Redesigning a minibinder for an Alcaligenaceae lipoprotein

The target is an Alcaligenaceae lipoprotein involved with copper homeostasis and adhesion.

Target sequence: MRKTGLAILLASFFAVGCASNPDRETQAPDMHTAEIALDWSGTYGGVFPCADCEAIQVQLELLPNKTYKLRQEYVTNRPGNRIFETGGKFEFDKNNPSLIRLDDKADNSVYFVGEGHVEARDRQTGQPMSTRLNYKLIKK

Starting binder sequence: QRLRANDRGFALLARFFPENPRELARMRAAYRRMLRRLADDPDLSPAKREQHEAMIEDMSMILTRRYGIRLPAKLQ

The two are predicted to dock like this:
């Protein structure tokens, strides 16, 4: 069953048949992109640190059609325990293909997509937010 | 005018990257609260103490880099 995201593989290349390409026939597909190389769809879970609560329980589901579902539960002893659920679309970042960006329904959050996990990242730089705290969500 | 998720226990990601003066004020208040707990709360668990110390470091770095705001890493 072939569900290739047709445009992403072809977005940059009409030069396949042109330019002295005898060596390009032996090149593997561009496995540098997380979208092509990784089994990224699925449900990821984890617990994020919280400055004004005990913890944030996070579940992020990435669907093959590049939509997401995000559930966040703020764990607190204060009245009004908080569960927030949203969904929307995401895109792989064109400049750093290991990153995805959620739409404004999730505050344009950025995640690094790795093997069997994602990691919440600095929305501006794509870099880790901490060297000590855990912002990874593990694939279930 | 603004997304209301921040007003109802906004996710930690938004707290590290305030989008408006209200979120920045909440981040500063949380920063001060964590410093006070580290100094004064005898019931703060070792794990939560370590988490607070790490968050203070991360918040301080982000506030300085992004906004030119300098906050102390510890109470004086």
């Amino acid at each position: 069953m072939r569900k290739t995201g047709l445009a992403i593989l072809l977005a940059s290349f009409f030069a396949v048949g042109c330019a002295s390409n005898p060596d390009r026939e032996t090149q593997a597909p561009d496995m540098h992109t997380a979208e092509i190389a990784l089994d990224w769809s699925g449900t990821y879970g984890g617990v994020f640190p919280c400055a004004d609560c005990e913890a944030i329980q996070v579940q992020l589901e990435l669907l093959p059609n590049k939509t997401y579902k995000l559930r966040q539960e703020y764990v607190t002893n204060r009245p009004g325990n908080r569960i927030f659920e949203t969904g929307g679309k995401f895109e792989f970042d064109k400049n750093n293909p290991s990153l995805i960006r959620l739409d404004d329904k999730a505050d344009n959050s950025v995640y690094f997509v790795g093997e069997g996990h994602v990691e919440a990242r600095d929305r501006q730089t794509g870099q880790p937010m901490s060297t000590r705290l855990n912002y990874k969500l593990i694939k279930k | 005018q603004r997304l209301r998720a921040n007003d109802r226990g906004f996710a930690l990601l938004a707290r590290f990257f305030p989008e408006n003066p209200r979120e920045l004020a909440r981040m500063r208040a949380a920063y001060r609260r964590m410093l006070r707990r580290l100094a004064d709360d005898p019931d703060l668990s070792p794990a939560k103490r370590e988490q607070h110390e790490a968050m203070i470091e991360d918040m301080s770095m982000i506030l300085t880099r992004r906004y030119g705001i300098r906050l102390p890493a510890k109470l004086q």

Every structure and binding outcome described here is computed, and none has been measured.

1. What does p.Phe17Met/p.Met55Leu do to the starting binder, our first reference, whose Phe17 rests on the target's Asp122 and Met129 and whose Met55 lies against its Pro49, Cys50, Ala51 and Leu133? Predicted binding is essentially unchanged, so the reference stays. In a shifted pose, Met17 keeps both partners and adds a backbone hydrogen bond to target Arg123, while the branched Leu55 reaches only Pro49 and Leu133. Gain and loss may cancel.

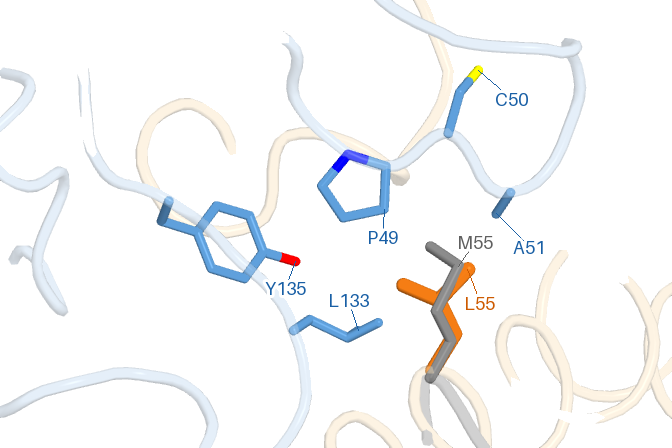
Replacement p.Met55Leu near target Pro49, Cys50, Ala51 and Leu133, with the old side chain gray, the new one orange and the target's residues blue. These views use one predicted model apiece and draw its polar contacts as dashes; the discussion ignores those that don't recur across predictions.

2. Binder Ala30, in helix 2, grazes target Ala51, and Gln51, in helix 3, leans on target Pro49; how does p.Ala30Trp/p.Gln51Val fare? It makes no real difference to predicted binding and is set aside. The pose shifts, and the large Trp30 ring settles on Ala51, but the short Val51 only brushes Pro49, Cys50 and Leu133. Packing seems to be traded between sites.

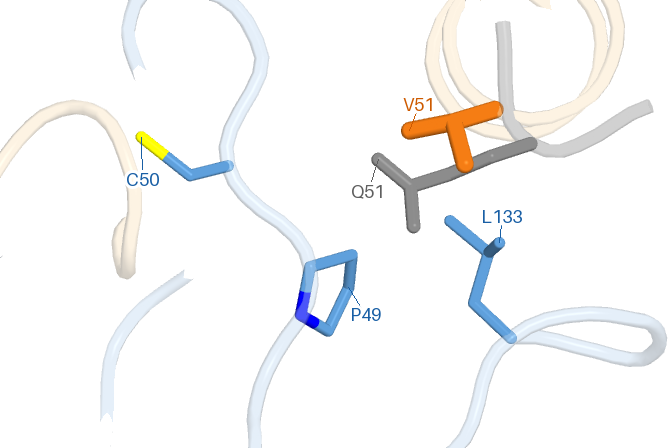
Replacement p.Gln51Val beside target Pro49, Cys50 and Leu133.

3. What follows from p.Leu3Ile/p.Ala54Tyr, when binder Leu3 sits in a loop without a lasting target contact and Ala54, in helix 3, meets target Arg132 and Leu133? The pair is predicted to strengthen binding and becomes the reference. The pose adjusts, with Ile3 still unengaged and Tyr54 against the same partners. An aromatic ring offers leucine and the arginine side chain more surface than a methyl group does, a plausible explanation, though neither replacement is tested alone.

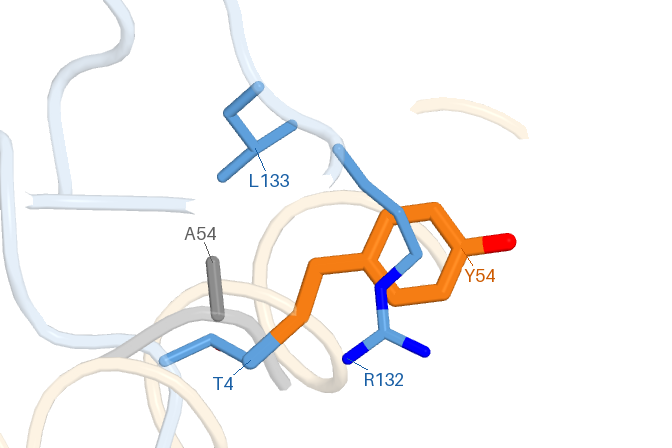
Replacement p.Ala54Tyr near target Arg132 and Leu133, with the old binder laid onto the new pose.

4. In helix 3, Glu53 has no steady partner on the target, while Arg66 forms a salt bridge with its Asp122 and lies along its Gln124; what comes of p.Glu53Val/p.Arg66Gln? This step is predicted to weaken binding sharply and is dropped. In the shifted pose Val53 remains uninvolved, and Gln66 turns to hydrogen-bond with target Thr125. A neutral amide probably cannot make up for the lost charge pair, although valine's poor fit to helices may also matter.

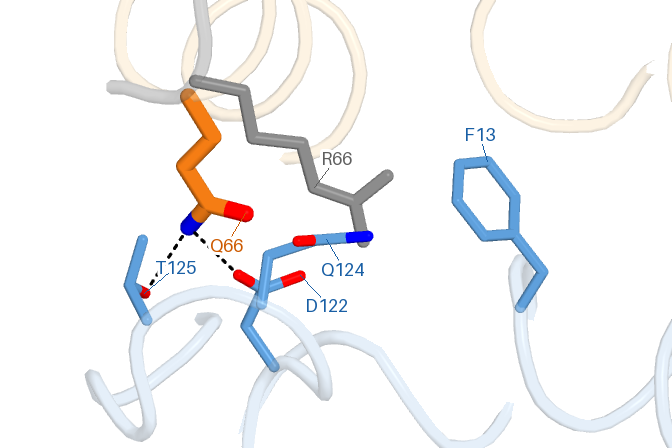
Replacement p.Arg66Gln among target Asp122, Gln124 and Thr125.

5. How does the binder respond to p.Glu23Gln/p.Glu57Arg, given that Glu23 in helix 2 touches target Phe13 and pairs with Arg123, and Glu57 in helix 3 pairs with target Arg132? Predicted binding becomes far weaker, and the reference stands. The pose moves, and Gln23 and Arg57 scarcely reach those arginines. Both salt bridges are gone and position 57 now carries a repelling charge, suggesting that this surface favors acidic partners.

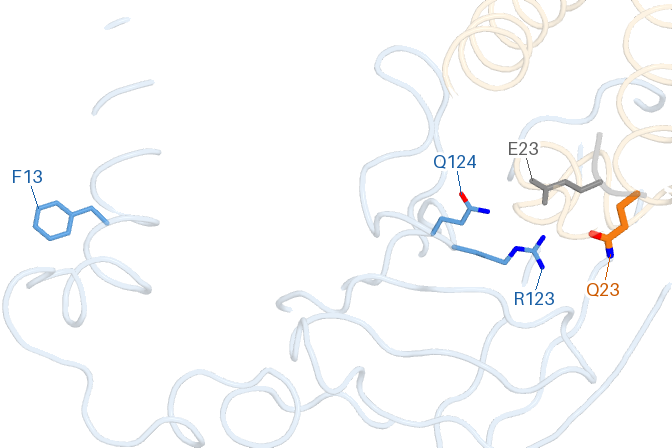
Replacement p.Glu23Gln near target Phe13, Arg123 and Gln124.

6. Neither Met59 in helix 3 nor Lys74 in the binder's tail holds a steady target contact, so what does p.Met59Leu/p.Lys74Arg do? It is predicted to weaken binding and is not kept. The new side chains also lack steady contacts, yet the binder adopts a different pose. The contacts do not explain this loss.

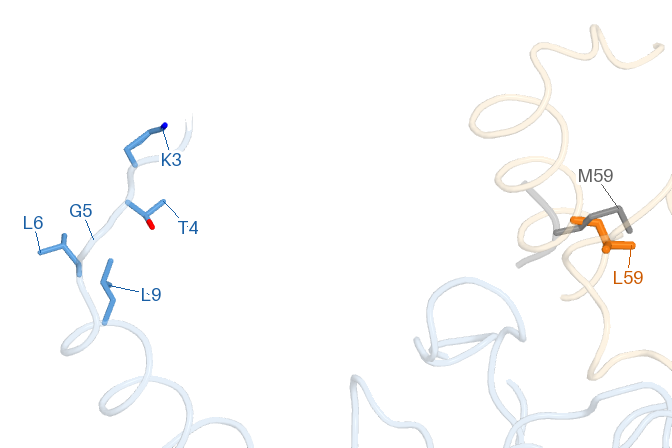
Replacement p.Met59Leu with target Lys3, Thr4, Gly5, Leu6 and Leu9.

7. What happens with p.Tyr31Arg/p.Ser60Asp, which places charges at positions in helices 2 and 3 that have no lasting hold on the target? Binding is predicted to stay about level, and the reference is retained. Neither new residue finds a steady partner, and a shift in pose takes binder Arg33 off target Asp52. These positions appear to tolerate the charges, at least together.

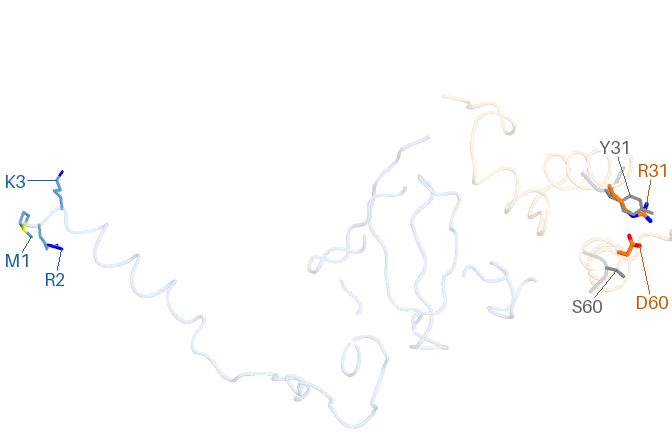
Replacements p.Ser60Asp and p.Tyr31Arg with target Met1, Arg2 and Lys3.

8. In the reference, Phe10 in helix 1 has no steady target contact, and Gln51 rests on target Pro49 and Leu133; where does p.Phe10Asp/p.Gln51Val lead? A large loss of binding is predicted, so the pair is discarded. The pose is different, Asp10 finds no partner, and Val51 retains only Leu133. Valine was tolerated in step 2, in another context, so one possibility is that exchanging a hydrophobic ring for a charge at position 10 unsettles the binder's own fold.

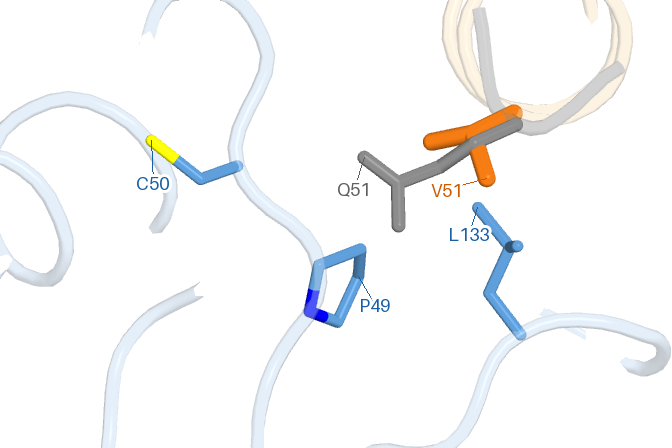
Replacement p.Gln51Val near target Pro49, Cys50 and Leu133.

9. What about p.Arg33Ala/p.Ala39Arg/p.Pro46Ala/p.Glu53Arg, spread over helices 2 and 3, where only Arg33 steadily touches the target, at Asp52? Together they are predicted to strengthen binding, and all four enter the reference. Ala33 just skims target Ala51 and Asp52, and the others remain unengaged. As the pose shifts, binder Arg22 gains a salt bridge to target Asp107 and binder Glu23 settles against target Arg123. Better seating of helix 2 may be responsible, but no single replacement can take the credit.

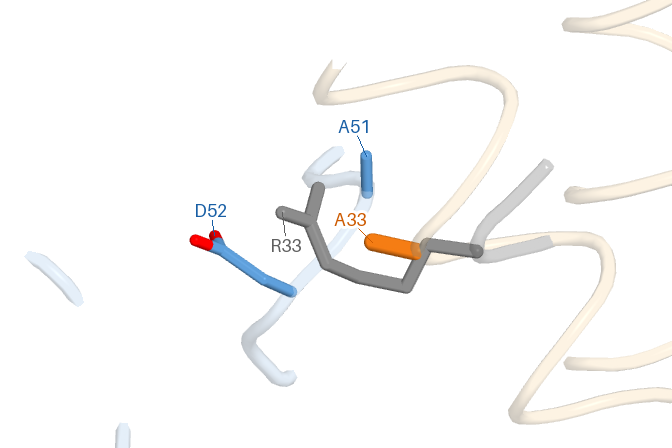
Replacement p.Arg33Ala beside target Ala51 and Asp52.

10. In helix 2, Arg26 pairs with target Asp107 while lying near the like-charged Arg123, and Met34 covers target Ala51; what is the effect of p.Arg26Asp/p.Met34Glu? Predicted binding falls steeply, and the reference holds. Neither acid keeps a steady contact. The shifted binder also loses its Arg22 and Glu23 salt bridges, though its His52 gains a hydrogen bond to the target's Ala51 backbone. Asp26 probably repels Asp107, and charged glutamate is a poor match for alanine's methyl group.

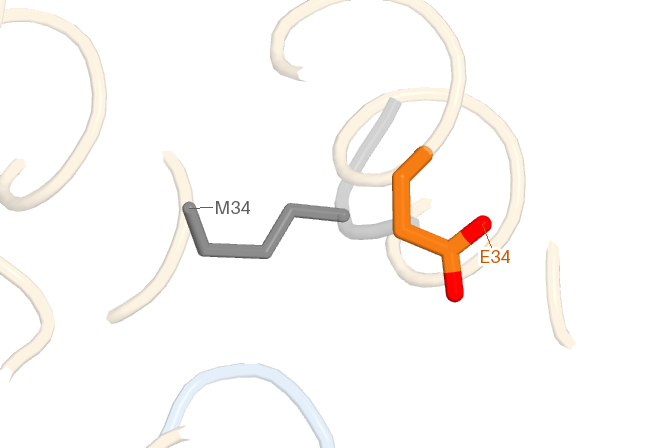
Replacement p.Met34Glu, with the old binder laid onto the new pose and no target residue near enough to draw.

11. How does p.Lys48Arg/p.Tyr54His affect helix 3, where Lys48 hydrogen-bonds to the target backbone at Cys50, Cys53 and Glu54, and Tyr54 lies on target Arg132 and Leu133? The step is predicted to weaken binding greatly and is rejected. Arg48 keeps the backbone bonds and adds a salt bridge to Glu54, while His54 keeps its partners and hydrogen-bonds to Arg132. These added contacts do not account for the result, and they come in a different, perhaps less favorable, pose.

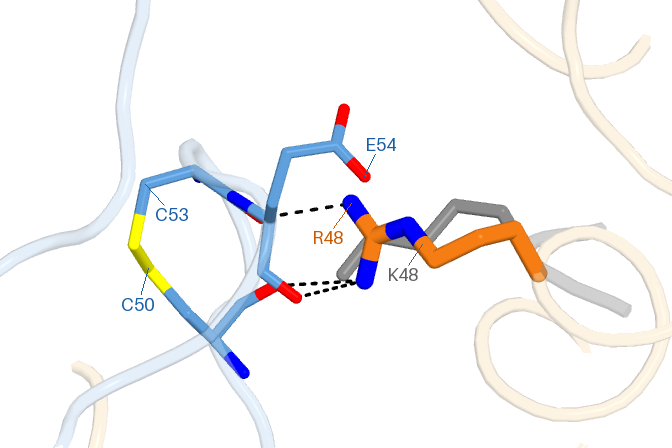
Replacement p.Lys48Arg at target Cys50, Cys53 and Glu54.

12. Phe16 in helix 1 and Pro21 in helix 2 have no steady target contacts in the reference; what does p.Phe16Leu/p.Pro21Arg bring? Stronger binding is predicted, making this the new reference. Leu16 and Arg21 do not engage the target either, so the contacts offer no explanation. An effect on the binder's own shape is possible.

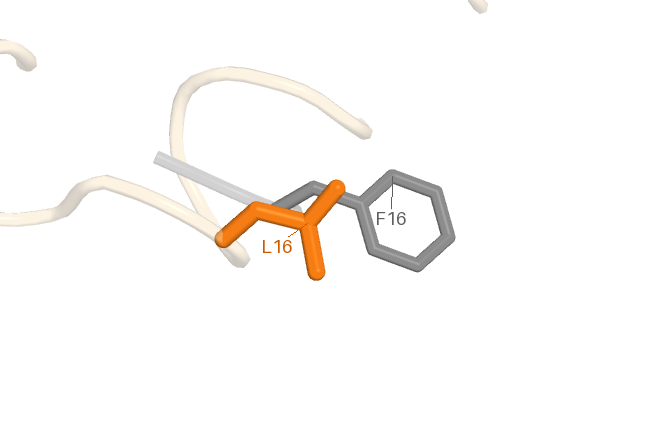
Replacement p.Phe16Leu, with the old binder laid onto the new pose and no target residue within drawing range.

13. What results from p.Ala11Ile/p.Asn20Asp, when Ala11 in helix 1 lacks a steady target partner and the loop residue Asn20 hydrogen-bonds to target Gln124? These replacements are predicted to strengthen binding and are carried forward. Ile11 stays uninvolved and Asp20 preserves the bond. Elsewhere, binder Met61 comes to rest on target Met129, while binder Tyr67 loses its bond to Gln124. A charged acceptor may suit that glutamine better, although Ile11 could contribute indirectly.

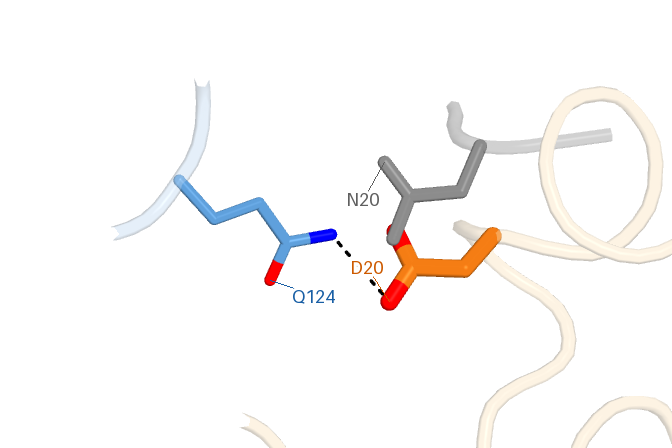
Replacement p.Asn20Asp next to target Gln124.

14. On helix 2, Ala33 skims target Ala51 and Asp52, and Met34 sits against Ala51; how does p.Ala33Met/p.Met34Trp turn out? Binding is predicted to be much weaker, and the pair is left behind. Trp34 still meets Ala51 and Met33 barely does, but the binder loses its Arg37 salt bridge to target Glu54, along with the packing of Glu23 on target Arg123 and Gln51 on target Pro49. The extra bulk may keep neighboring side chains from their partners.

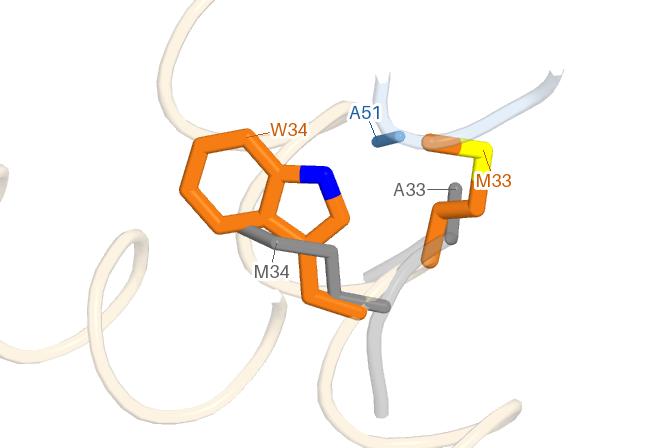
Replacements p.Ala33Met and p.Met34Trp by target Ala51, with the old binder laid onto the new pose.

15. What does p.Ala33Gly/p.Ile62Tyr do, with Ala33 lightly touching target Ala51 and Asp52, and Ile62 in helix 3 resting on target Met129? It is predicted to weaken binding severely, so the reference remains. Gly33 has no steady contact, and Tyr62 lies against target Asp122 instead of Met129. The pose shifts, costing binder Asp20 its hydrogen bond and Arg37 its salt bridge. Glycine may loosen the helix, and tyrosine seems to give up a good hydrophobic match.

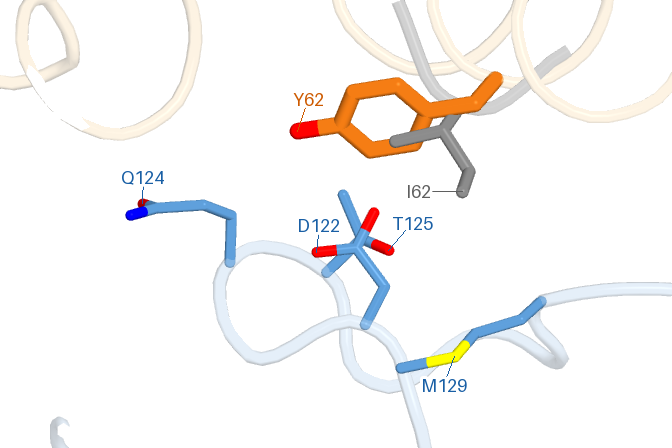
Replacement p.Ile62Tyr among target Asp122, Gln124, Thr125 and Met129.

16. In helix 3, Asp58 hydrogen-bonds to target Ser130, and Arg66 pairs with target Asp122 beside Gln124; what follows from p.Asp58Met/p.Arg66Ser? The prediction is for far weaker binding, and neither replacement is adopted. The variant cannot be placed reliably on the target, so its contacts are unknown. Methionine is a poor hydrogen-bond partner and serine is short and uncharged, so both polar anchors are probably lost.

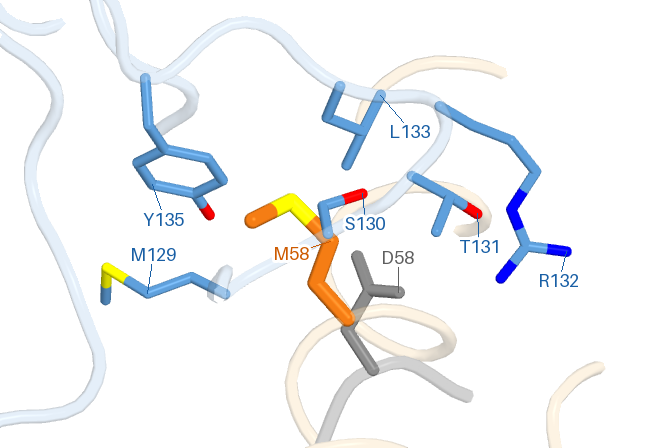
Replacement p.Asp58Met near target Met129, Ser130 and Thr131, with the variant laid onto the earlier design's pose.

17. How does p.Glu23Asp/p.Ile62Lys compare with the reference, whose Glu23 lies along target Arg123 in a salt bridge and whose Ile62 contacts target Met129? Predicted binding drops markedly, and the pair is not kept. The shorter Asp23 retains the bridge without the packing, and Lys62 only grazes target Asp122. Binder Met61 also leaves Met129, and binder Arg65 loses its hydrogen bond to target Thr125. As in step 15, uncovering Met129 is a likely cost.

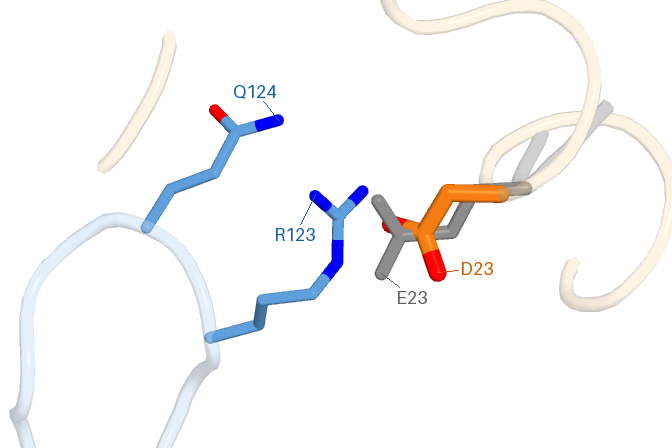
Replacement p.Glu23Asp beside target Arg123 and Gln124.

The best design is the reference from step 13, which accumulates the replacements of steps 3, 9, 12 and 13. It is predicted to bind far more strongly than the starting binder, with a confidently modelled interface.

Final binder sequence: QRIRANDRGFILLARLFPEDRRELARMRAAYRAMLRRLRDDPDLSAAKREQHRYMIEDMSMILTRRYGIRLPAKLQ

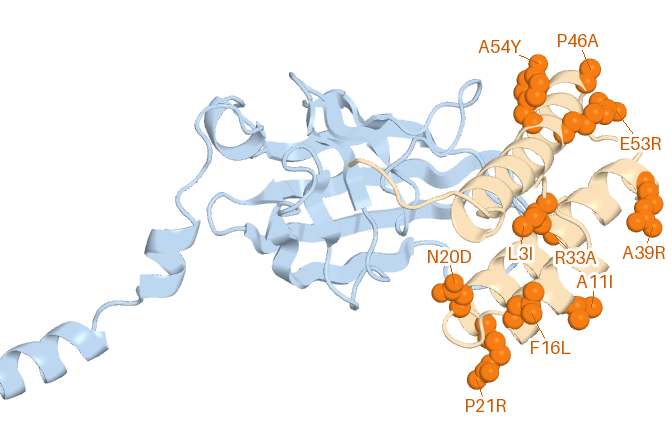
The whole final complex, with the target pale blue, the binder pale orange and side chains that differ from the start as orange spheres.

The predictions favor a binder that covers the target's hydrophobic loop residues, mainly with helix 3. Binder Met55 and Gln51 lie on target Pro49 and Leu133, Met34 and His52 on Ala51, Tyr54 on Arg132 and Leu133, and Met61 and Ile62 on Met129. The favored choices include a large aromatic ring at 54, flexible methionine at 34, an aliphatic side chain at 62 and alanine at 33.

Around this packing, the predictions favor matched charges. Binder glutamates at 23 and 57 meet target Arg123 and Arg132, while arginines at 22 and 26 meet Asp107, at 37 Glu54, and at 65 and 66 Asp122. Binder Asp20 and Asp58 hydrogen-bond to target Gln124 and Ser130, and Lys48 binds the target backbone at Cys50, Cys53 and Glu54.

The predictions argue against neutralizing or reversing these charges, crowding positions 33 and 34, or putting a charge at 34 or 62. Because replacements always came in groups, each preference is an inference. Added contacts do not ensure stronger predicted binding, and even positions that make no steady contact can change the outcome.